Side-chain preferences of a minibinder for an OB-fold domain

The surface that the binder covers is a patch of strands and adjoining loops on an OB-fold nucleic acid binding domain-containing protein from Actinomycetota. It mixes nonpolar side chains with several arginines and lysines, and the binder, a helical protein of 85 residues, meets it with its first, second and fourth helices.

Target sequence: MGIRNMVKGLKTPVDELDRQRVQGRFEPHREGRVALSECPLRQKVEVIGEVSRMRVVPRAGCPSLEIVVSDGSGEATAVFHGRRRIKGIGPGQAIALCGVARQSNGRMVFLNPAYTLLA

Starting binder sequence: SVLGEVFAAFSEEQIHEFNKHFVDIELALANIKDAKEFKEALADLVRKIPDRKIALALYITILQVNGLAVDKDVFNELYEQAKGQ

Predicted starting complex, target first:
């Protein structure tokens, strides 16, 4: 009954189907923008993707909003100091980020990037 | 906290202005490795920003991100300007 075990033998796992969906969403909008898998560090870039998850990181008196953005090739985390939410930003929202990528604790991070909400 | 109160009052336009300045200042100061020189250059840059609440928030936040302590005199200058705005 329990079972299963079932995910074994699937031709395309659910995660790969979602990755392909996201990649297809943003590939037409790549001009002038960098794929997250190829994003250079320590220089200003523009990237595009959808918000996959978000959380508020508590700090004494000054929380930060962390937003994970994916374009099907990779992920980056945008950190917005002093915010618990930003109007229009939530899971599934298409967003462009313009800022400087850095590595922090094994992840690519943009601190306080400029952003544009997309359709 | 002072920083928390300032951020809580930001409009959408102030958020965009803060973010733009943050990135510009980060790039402008990228090659300064001496902490005293970094803090002096940061103070000079934020003094030029017309929105004094944004200037104060940038000063504190950029120092925190870089693990540097605020300069008391600069903080007091920016705080009084932000409070009077």
């Amino acid at each position: 009954m329990g079972i299963r075990n079932m995910v074994k033998g699937l031709k395309t796992p659910v995660d790969e189907l979602d990755r392909q969906r996201v990649q297809g969403r943003f590939e037409p909008h790549r001009e002038g923008r960098v794929a997250l898998s190829e994003c250079p560090l320590r220089q200003k870039v523009e990237v595009i993707g959808e918000v996959s998850r978000m959380r508020v990181v508590p700090r004494a008196g000054c929380p930060s909003l962390e937003i994970v953005v994916s374009d099907g090739s990779g992920e980056a985390t945008a950190v917005f100091h002093g915010r618990r939410r930003i109007k229009g930003i939530g899971p599934g929202q298409a967003i462009a980020l313009c800022g400087v990528a850095r590595q922090s604790n094994g992840r690519m991070v943009f601190l306080n990037p400029a952003y544009t909400l997309l359709a | 906290s002072v920083l928390g109160e300032v951020f809580a009052a930001f409009s959408e336009e102030q958020i965009h202005e803060f973010n733009k300045h943050f990135v510009d200042i980060e790039l402008a100061l990228a090659n300064i490795k001496d902490a005293k020189e970094f803090k002096e250059a940061l103070a000079d840059l934020v003094r030029k920003i017309p929105d004094r609440k944004i200037a104060l928030a940038l000063y504190i936040t950029i120092l925190q991100v870089n693990g540097l302590a605020v300069d008391k005199d600069v903080f007091n200058e920016l705080y009084e300007q932000a409070k009077g705005q």

All structures here are computed, and every effect on binding is a judgement drawn from the modelled interface, with nothing measured. Each trial alters the running best, the most favorably assessed design up to that point. Substitutions are always in the binder, and target residues are identified as such.

Trial 1 makes F7A in the first helix, where the phenylalanine rests against the target's C62, H81 and G82. The prediction suggests far poorer binding, and the starting design stays. The variant cannot be placed on the target with confidence, so its contacts are unknown. A methyl group probably fills too little of the space that the ring occupied.

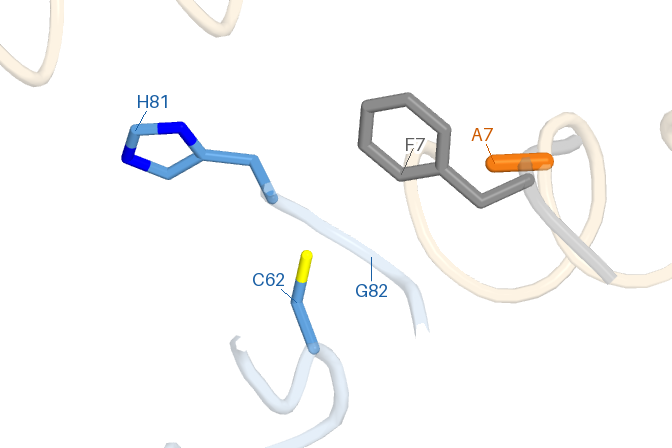
F7A, overlaid on the earlier design's pose by the target's C62, H81 and G82, with the old side chain gray, the new one orange and target residues blue. Here and below, any dashes link polar atoms that lie close in one sampled model; only those that persist from model to model count as bonds in the text.

Trial 2 makes Q64A in the fourth helix, at a glutamine with no persistent target contact. With Q64A in place, predicted binding is stronger, and the variant becomes the running best. The alanine has no persistent contact either, so the interface does not explain the gain, though alanine's preference for helices may contribute.

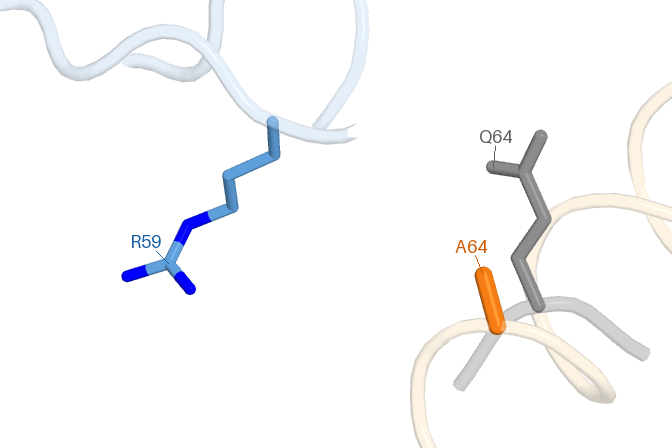
Q64A near the target's R59.

Trial 3 tests L27F in the second helix, where the leucine lies against the target's Q43, K44 and V100. The variant should bind less tightly than the running best and is set aside. Phenylalanine keeps K44 and V100 but loses Q43, which suggests that a flat ring fits this spot less well than a branched aliphatic chain.

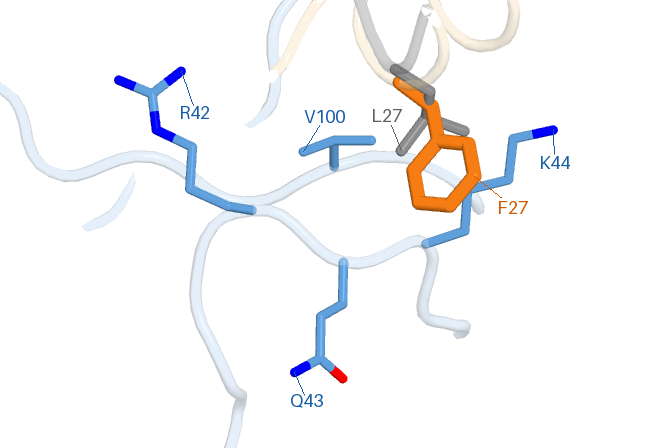
L27F among the target's R42, Q43, K44 and V100.

Trial 4 combines L27Q, at that same leucine, with V65Y, at a fourth-helix valine touching the target's L111. This sequence is predicted to bind much more loosely and is dropped. Q27 retains only the target's K44. Y65 keeps L111 and adds packing and a hydrogen bond with the target's H81, while the binder's V23 gains the target's P113. Lost nonpolar contact at 27 or excess bulk at 65 could be responsible, but the two cannot be separated.

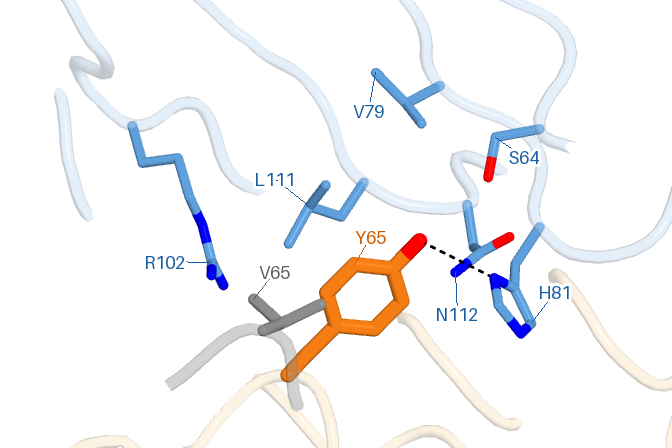
V65Y with nearby target residues, including H81, R102 and L111.

Trial 5 makes H16Q, replacing a second-helix histidine that leans on the target's Y115. Modelling suggests poorer binding, so the histidine stays. Glutamine still touches Y115 and adds a hydrogen bond to its backbone. A ring may suit the tyrosine better than a flexible amide does, and the new bond may only replace one made with water.

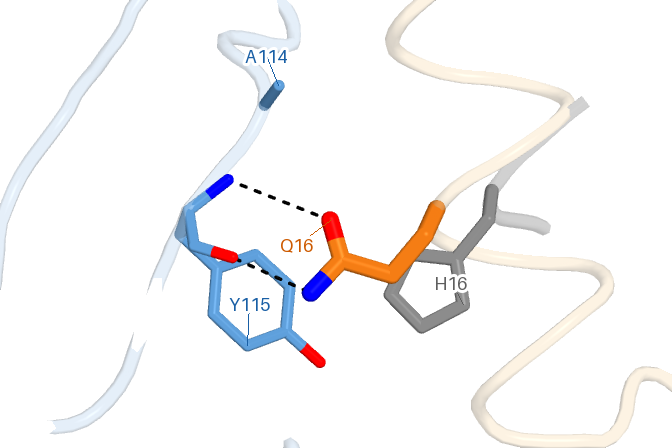
H16Q beside the target's A114 and Y115.

Trial 6 makes N19T in the second helix, where the asparagine contacts the target's N112. With threonine there, computed binding is weaker than for the running best, and the change is discarded. The N112 contact persists and the binder's S1 gains packing with the target's G61, but the binder's H16 loses the target's Y115. A side chain branched so near the backbone may disturb how this stretch of helix sits.

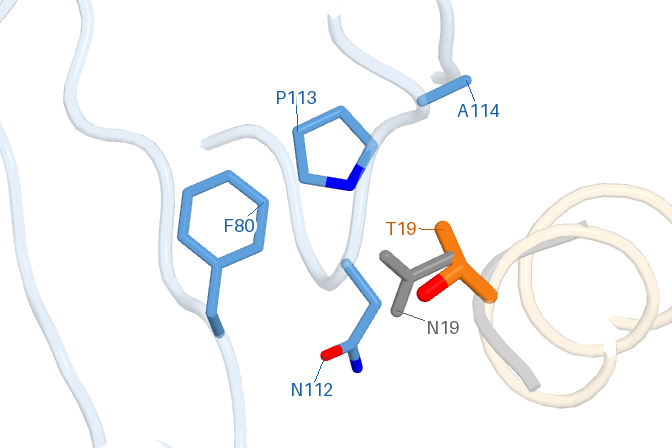
N19T near the target's F80, N112, P113 and A114.

Trial 7 pairs F22Y, at a second-helix ring lying against the target's L111 and N112, with D73E, at a fifth-helix position with no regular target contact. The variant should bind more tightly, and both substitutions are carried forward. Y22 has the same partners as the phenylalanine, and E73 remains out of contact. A hydroxyl might suit this partly polar site, and glutamate favors helices more than aspartate does, but neither substitution can be credited alone.

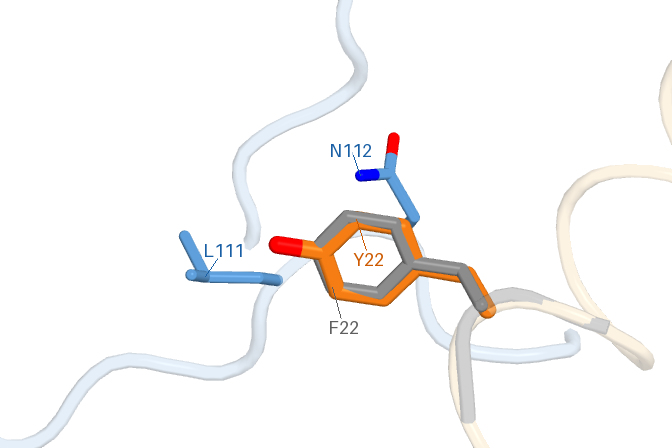
F22Y against the target's L111 and N112.

Trial 8 tests E26Y. This second-helix glutamate touches the target's V100 and forms a salt bridge with its R102. The new sequence is expected to bind more loosely and is not kept. Tyrosine preserves the V100 contact without the salt bridge, while the binder's N19 and L27 lose the target's P113 and Q43, respectively. The missing charge is a likely cause, perhaps along with crowding by the ring.

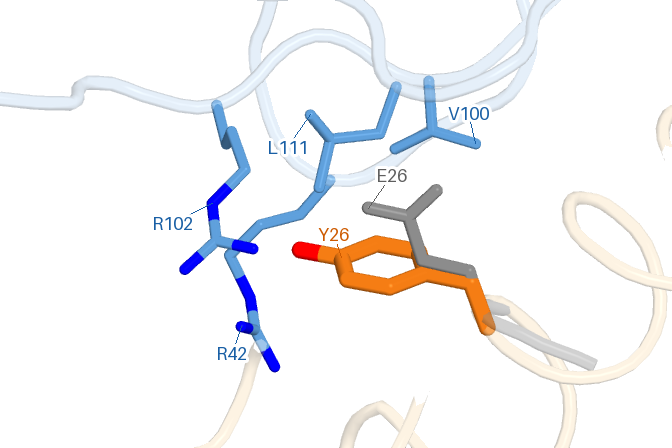
E26Y with the target's R42, V100, R102 and L111.

Trial 9 makes F10L in the loop after the first helix, where the phenylalanine only grazes the target's R83. The model suggests much poorer binding, and F10 is retained. Leucine has no lasting target contact, although the binder's E12 gains a salt bridge with R83. These contacts do not account for so large a loss; the ring may instead help hold the binder's own helices in position.

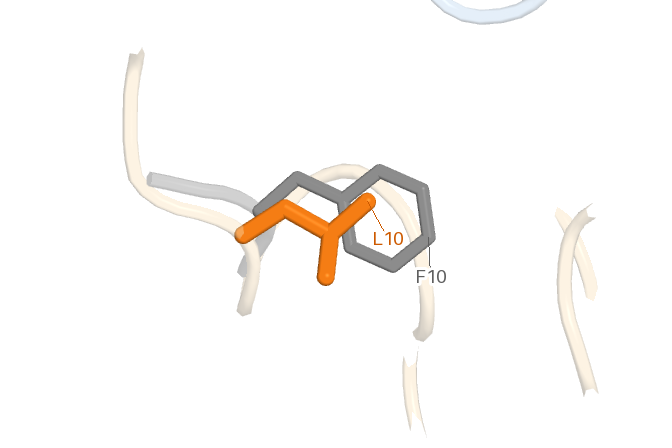
F10L, with no target residue near enough to be drawn.

Trial 10 makes E26A, again replacing the glutamate that meets the target's V100 and R102. With alanine in place, predicted binding is far weaker than for the running best, which stands. Alanine reaches neither partner. Since tyrosine keeps V100 and costs less, the glutamate appears to contribute both through its charge and through the packing of its carbon chain.

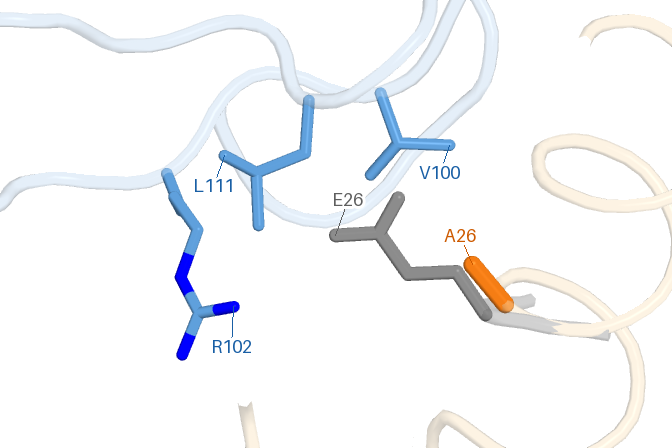
E26A facing the target's V100, R102 and L111.

Trial 11 makes G4N, at a first-helix glycine that brushes the target's C62. The variant should bind about as well as the running best and is not adopted. Asparagine settles against C62, and the binder's A64 picks up the target's A60. There seems to be room for a side chain here, with little to gain from this one.

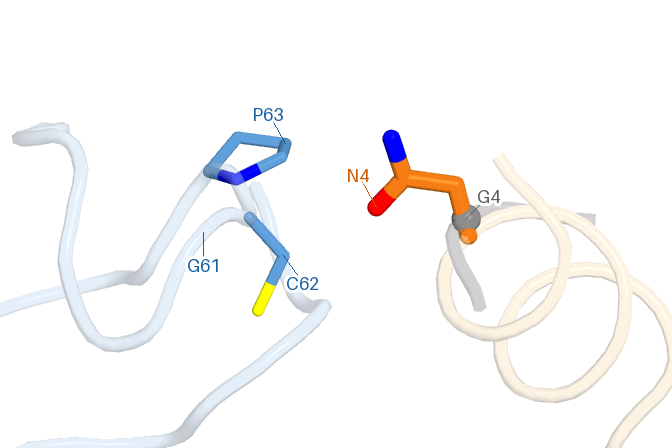
G4N beside the target's G61, C62 and P63.

Trial 12 makes A30L at the end of the second helix, where the alanine's backbone forms a hydrogen bond with the target's R42. The sequence containing A30L is predicted to bind more tightly and becomes the running best. The leucine now lies against R42, replacing the hydrogen bond with side-chain packing. Arginine has a nonpolar stem beneath its charged tip, and covering that stem plausibly supplies the gain.

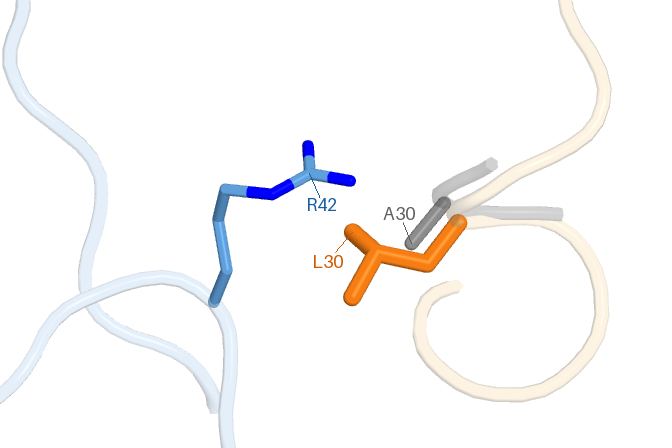
A30L alongside the target's R42.

Trial 13 combines N31Y, at a loop asparagine hydrogen-bonded to the target's R42, with T61S, at a fourth-helix threonine resting on the target's H81. The calculation suggests poorer binding, and neither is kept. Y31 only skims R42, and S61 trades packing for a hydrogen bond to H81. The binder's D24 gains a salt bridge with the target's K44, but its N19 loses the target's N112, and its F7 loses the target's C62 and a backbone hydrogen bond to the target's R83. Either substitution could have loosened the fit.

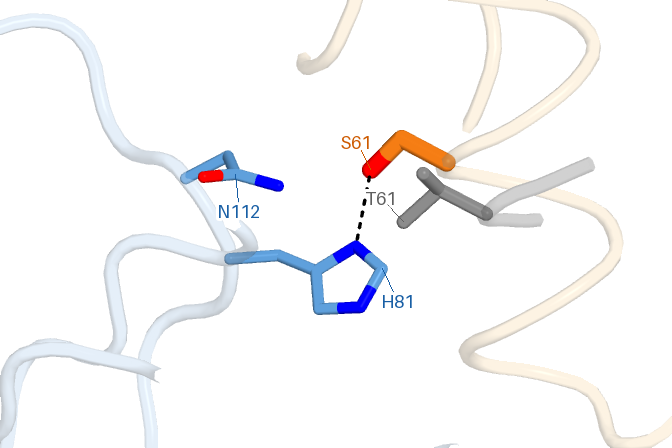
T61S near the target's H81 and N112.

Trial 14 pairs S1A with V65F. The serine forms a hydrogen bond to the backbone of the target's G61, and the valine touches the target's L111. With both in place, modelled binding is weaker, and the running best is unchanged. A1 makes no stable contact, while F65 reaches the target's R59 and H81 as well as L111. The lost hydrogen bond may matter, or the ring may be too large. Both aromatic replacements at 65 add contacts in designs that fare worse, but neither is tested alone.

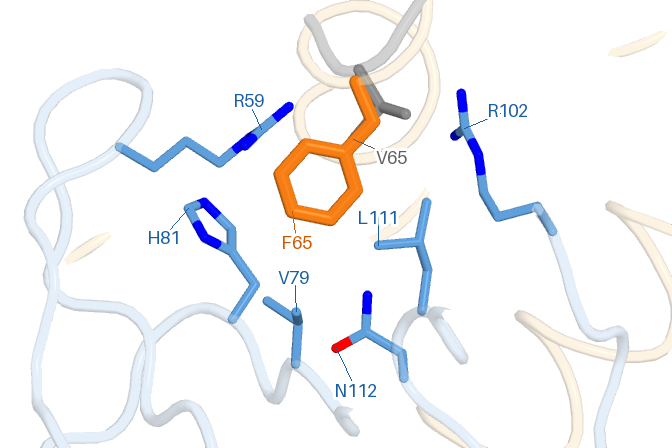
V65F with surrounding target residues, including R59, H81 and L111.

Trial 15 makes Y22Q, replacing the ring that covers the target's L111 and N112. The variant should bind much less tightly and is rejected. Glutamine forms hydrogen bonds with N112 and the L111 backbone and still lies against N112, but the packing with L111 is gone. The binder's F7 also loses its contact with the target's C62 and its bond to the target's R83. The aromatic surface, shared by phenylalanine and tyrosine, appears to be worth more than two new hydrogen bonds.

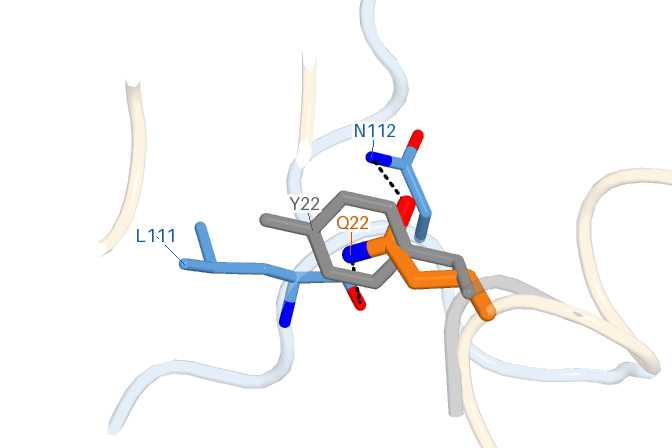
Y22Q at the target's L111 and N112.

Trial 16 combines L3F and F7I in the first helix. The leucine touches the target's C62, while the phenylalanine touches its C62, H81 and G82 and bonds through the backbone to its R83. Predicted tightness of binding is essentially unchanged, and the pair is not taken up. F3 keeps C62, and I7 keeps only G82 and the backbone bond. Set beside F7A, this suggests that position 7 needs nonpolar bulk more than a ring as such, although F3 may be compensating.

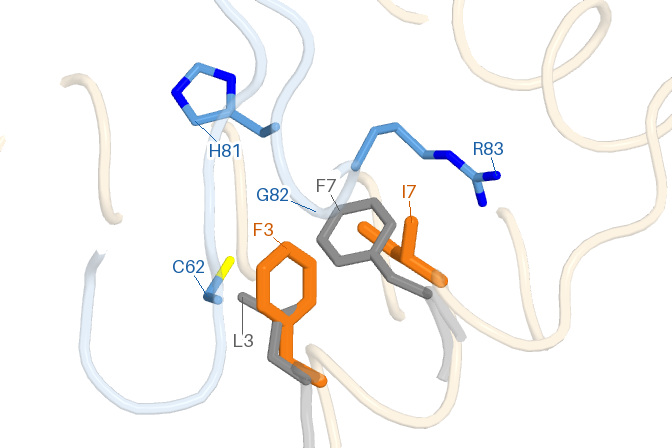
L3F and F7I with the target's C62, H81, G82 and R83.

Trial 17 makes A8P, at a first-helix alanine in marginal contact with the target's R83. The prediction suggests much the same binding, so the alanine stays. Proline makes an equally faint contact. Although it often disrupts helices, it may be tolerated here because this helix is about to end.

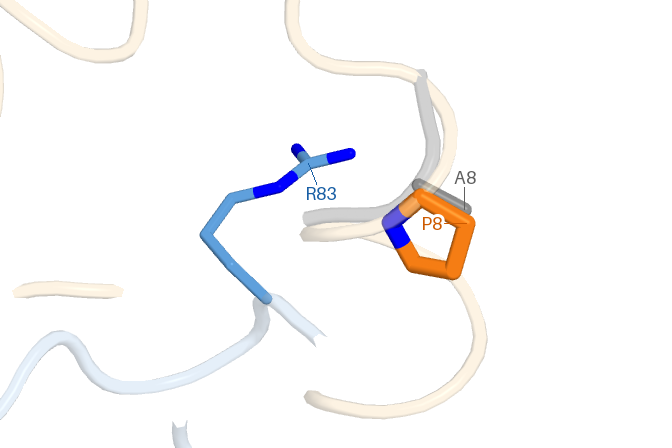
A8P near the target's R83.

Trial 18 pairs E12D in the second helix with A64V in the fourth, at residues that only graze the target's K87 and A60, respectively. With both in place, computed binding is about the same as for the running best, which is retained. D12 remains just within reach of K87, V64 sits more fully against A60, and the binder's F7 loses the target's C62. These small changes may offset one another or simply matter little.

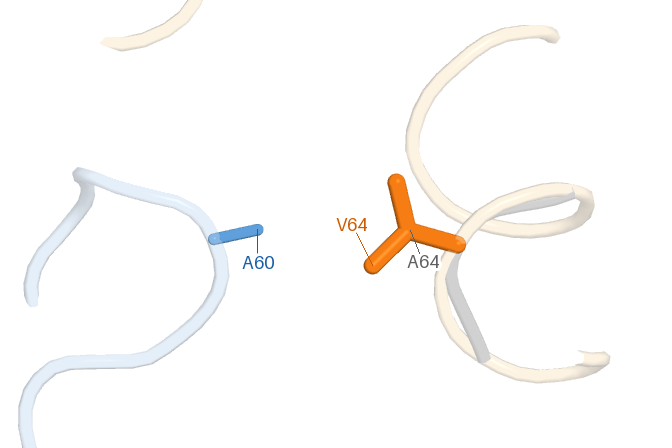
A64V beside the target's A60.

Trial 19 makes V23Y, replacing a second-helix valine nestled among the target's K44, G99 and P113. The variant should bind less tightly and is not kept. Tyrosine contacts the target's P113 and A114, and the whole binder shifts. Its S1, I15 and F18 gain the target's A60 backbone, G82 and H81, respectively, while its L3, F7 and H16 lose their links to the target's C62, R83 and Y115. The ring is probably too large for the space that valine fills.

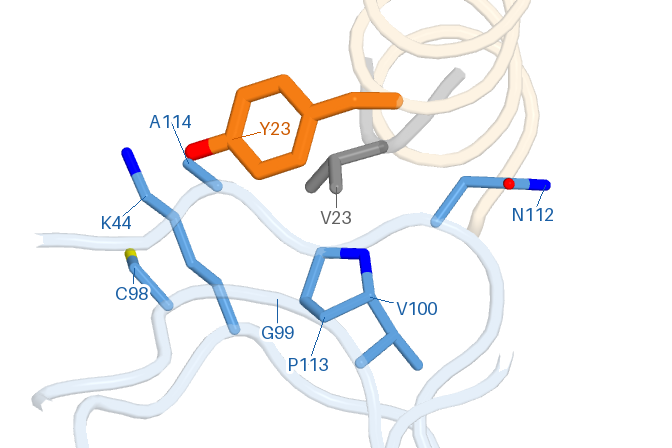
V23Y with nearby target residues, including K44, G99, P113 and A114.

The best design overall is the one from trial 12, carrying F22Y, A30L, Q64A and D73E. It is predicted to bind far better than the starting design, and its interface is modelled with confidence.

Final binder sequence: SVLGEVFAAFSEEQIHEFNKHYVDIELALLNIKDAKEFKEALADLVRKIPDRKIALALYITILAVNGLAVDKEVFNELYEQAKGQ

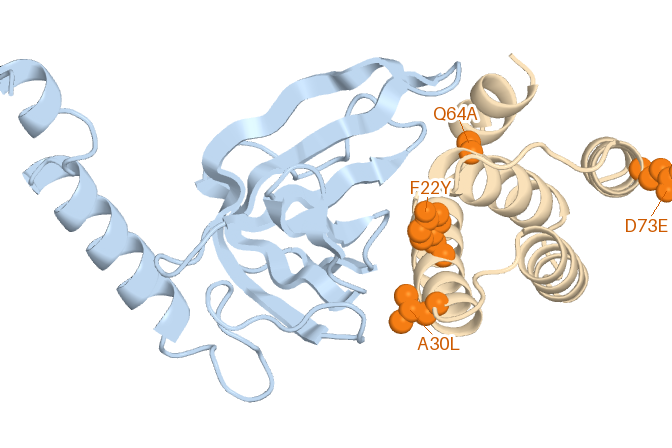
The final complex, with the target pale blue, the binder pale orange and the side chains that differ from the start as orange spheres.

The predictions favor a binder whose second helix carries most of the interface with side chains of well-matched size. They call for an aromatic ring at 22 over the target's L111 and N112, a compact valine at 23 by its G99 and P113, and a glutamate at 26 that reaches both its V100 and R102. Leucines suit 27, against the target's Q43, K44 and V100, and 30, along its R42. Histidine at 16, facing the target's Y115, and asparagine at 19, by its N112, are preferred to the alternatives tried. Outside this helix, the predictions favor nonpolar bulk at 7 near the target's G82, phenylalanine at 10 despite its slight contact, and alanine or possibly valine at 64. Evidence for keeping the binder's S1, N31, T61 and V65 is less direct, since each changes only in a pair.

The changes to avoid, by the same predictions, are truncating 7 or 26 to alanine, placing rings at 23, 26 or 27, and exchanging the rings at 16 or 22 for glutamine. On this surface, extra hydrogen bonds and contacts tend not to repay the loss of close packing or of the salt bridge to the target's R102.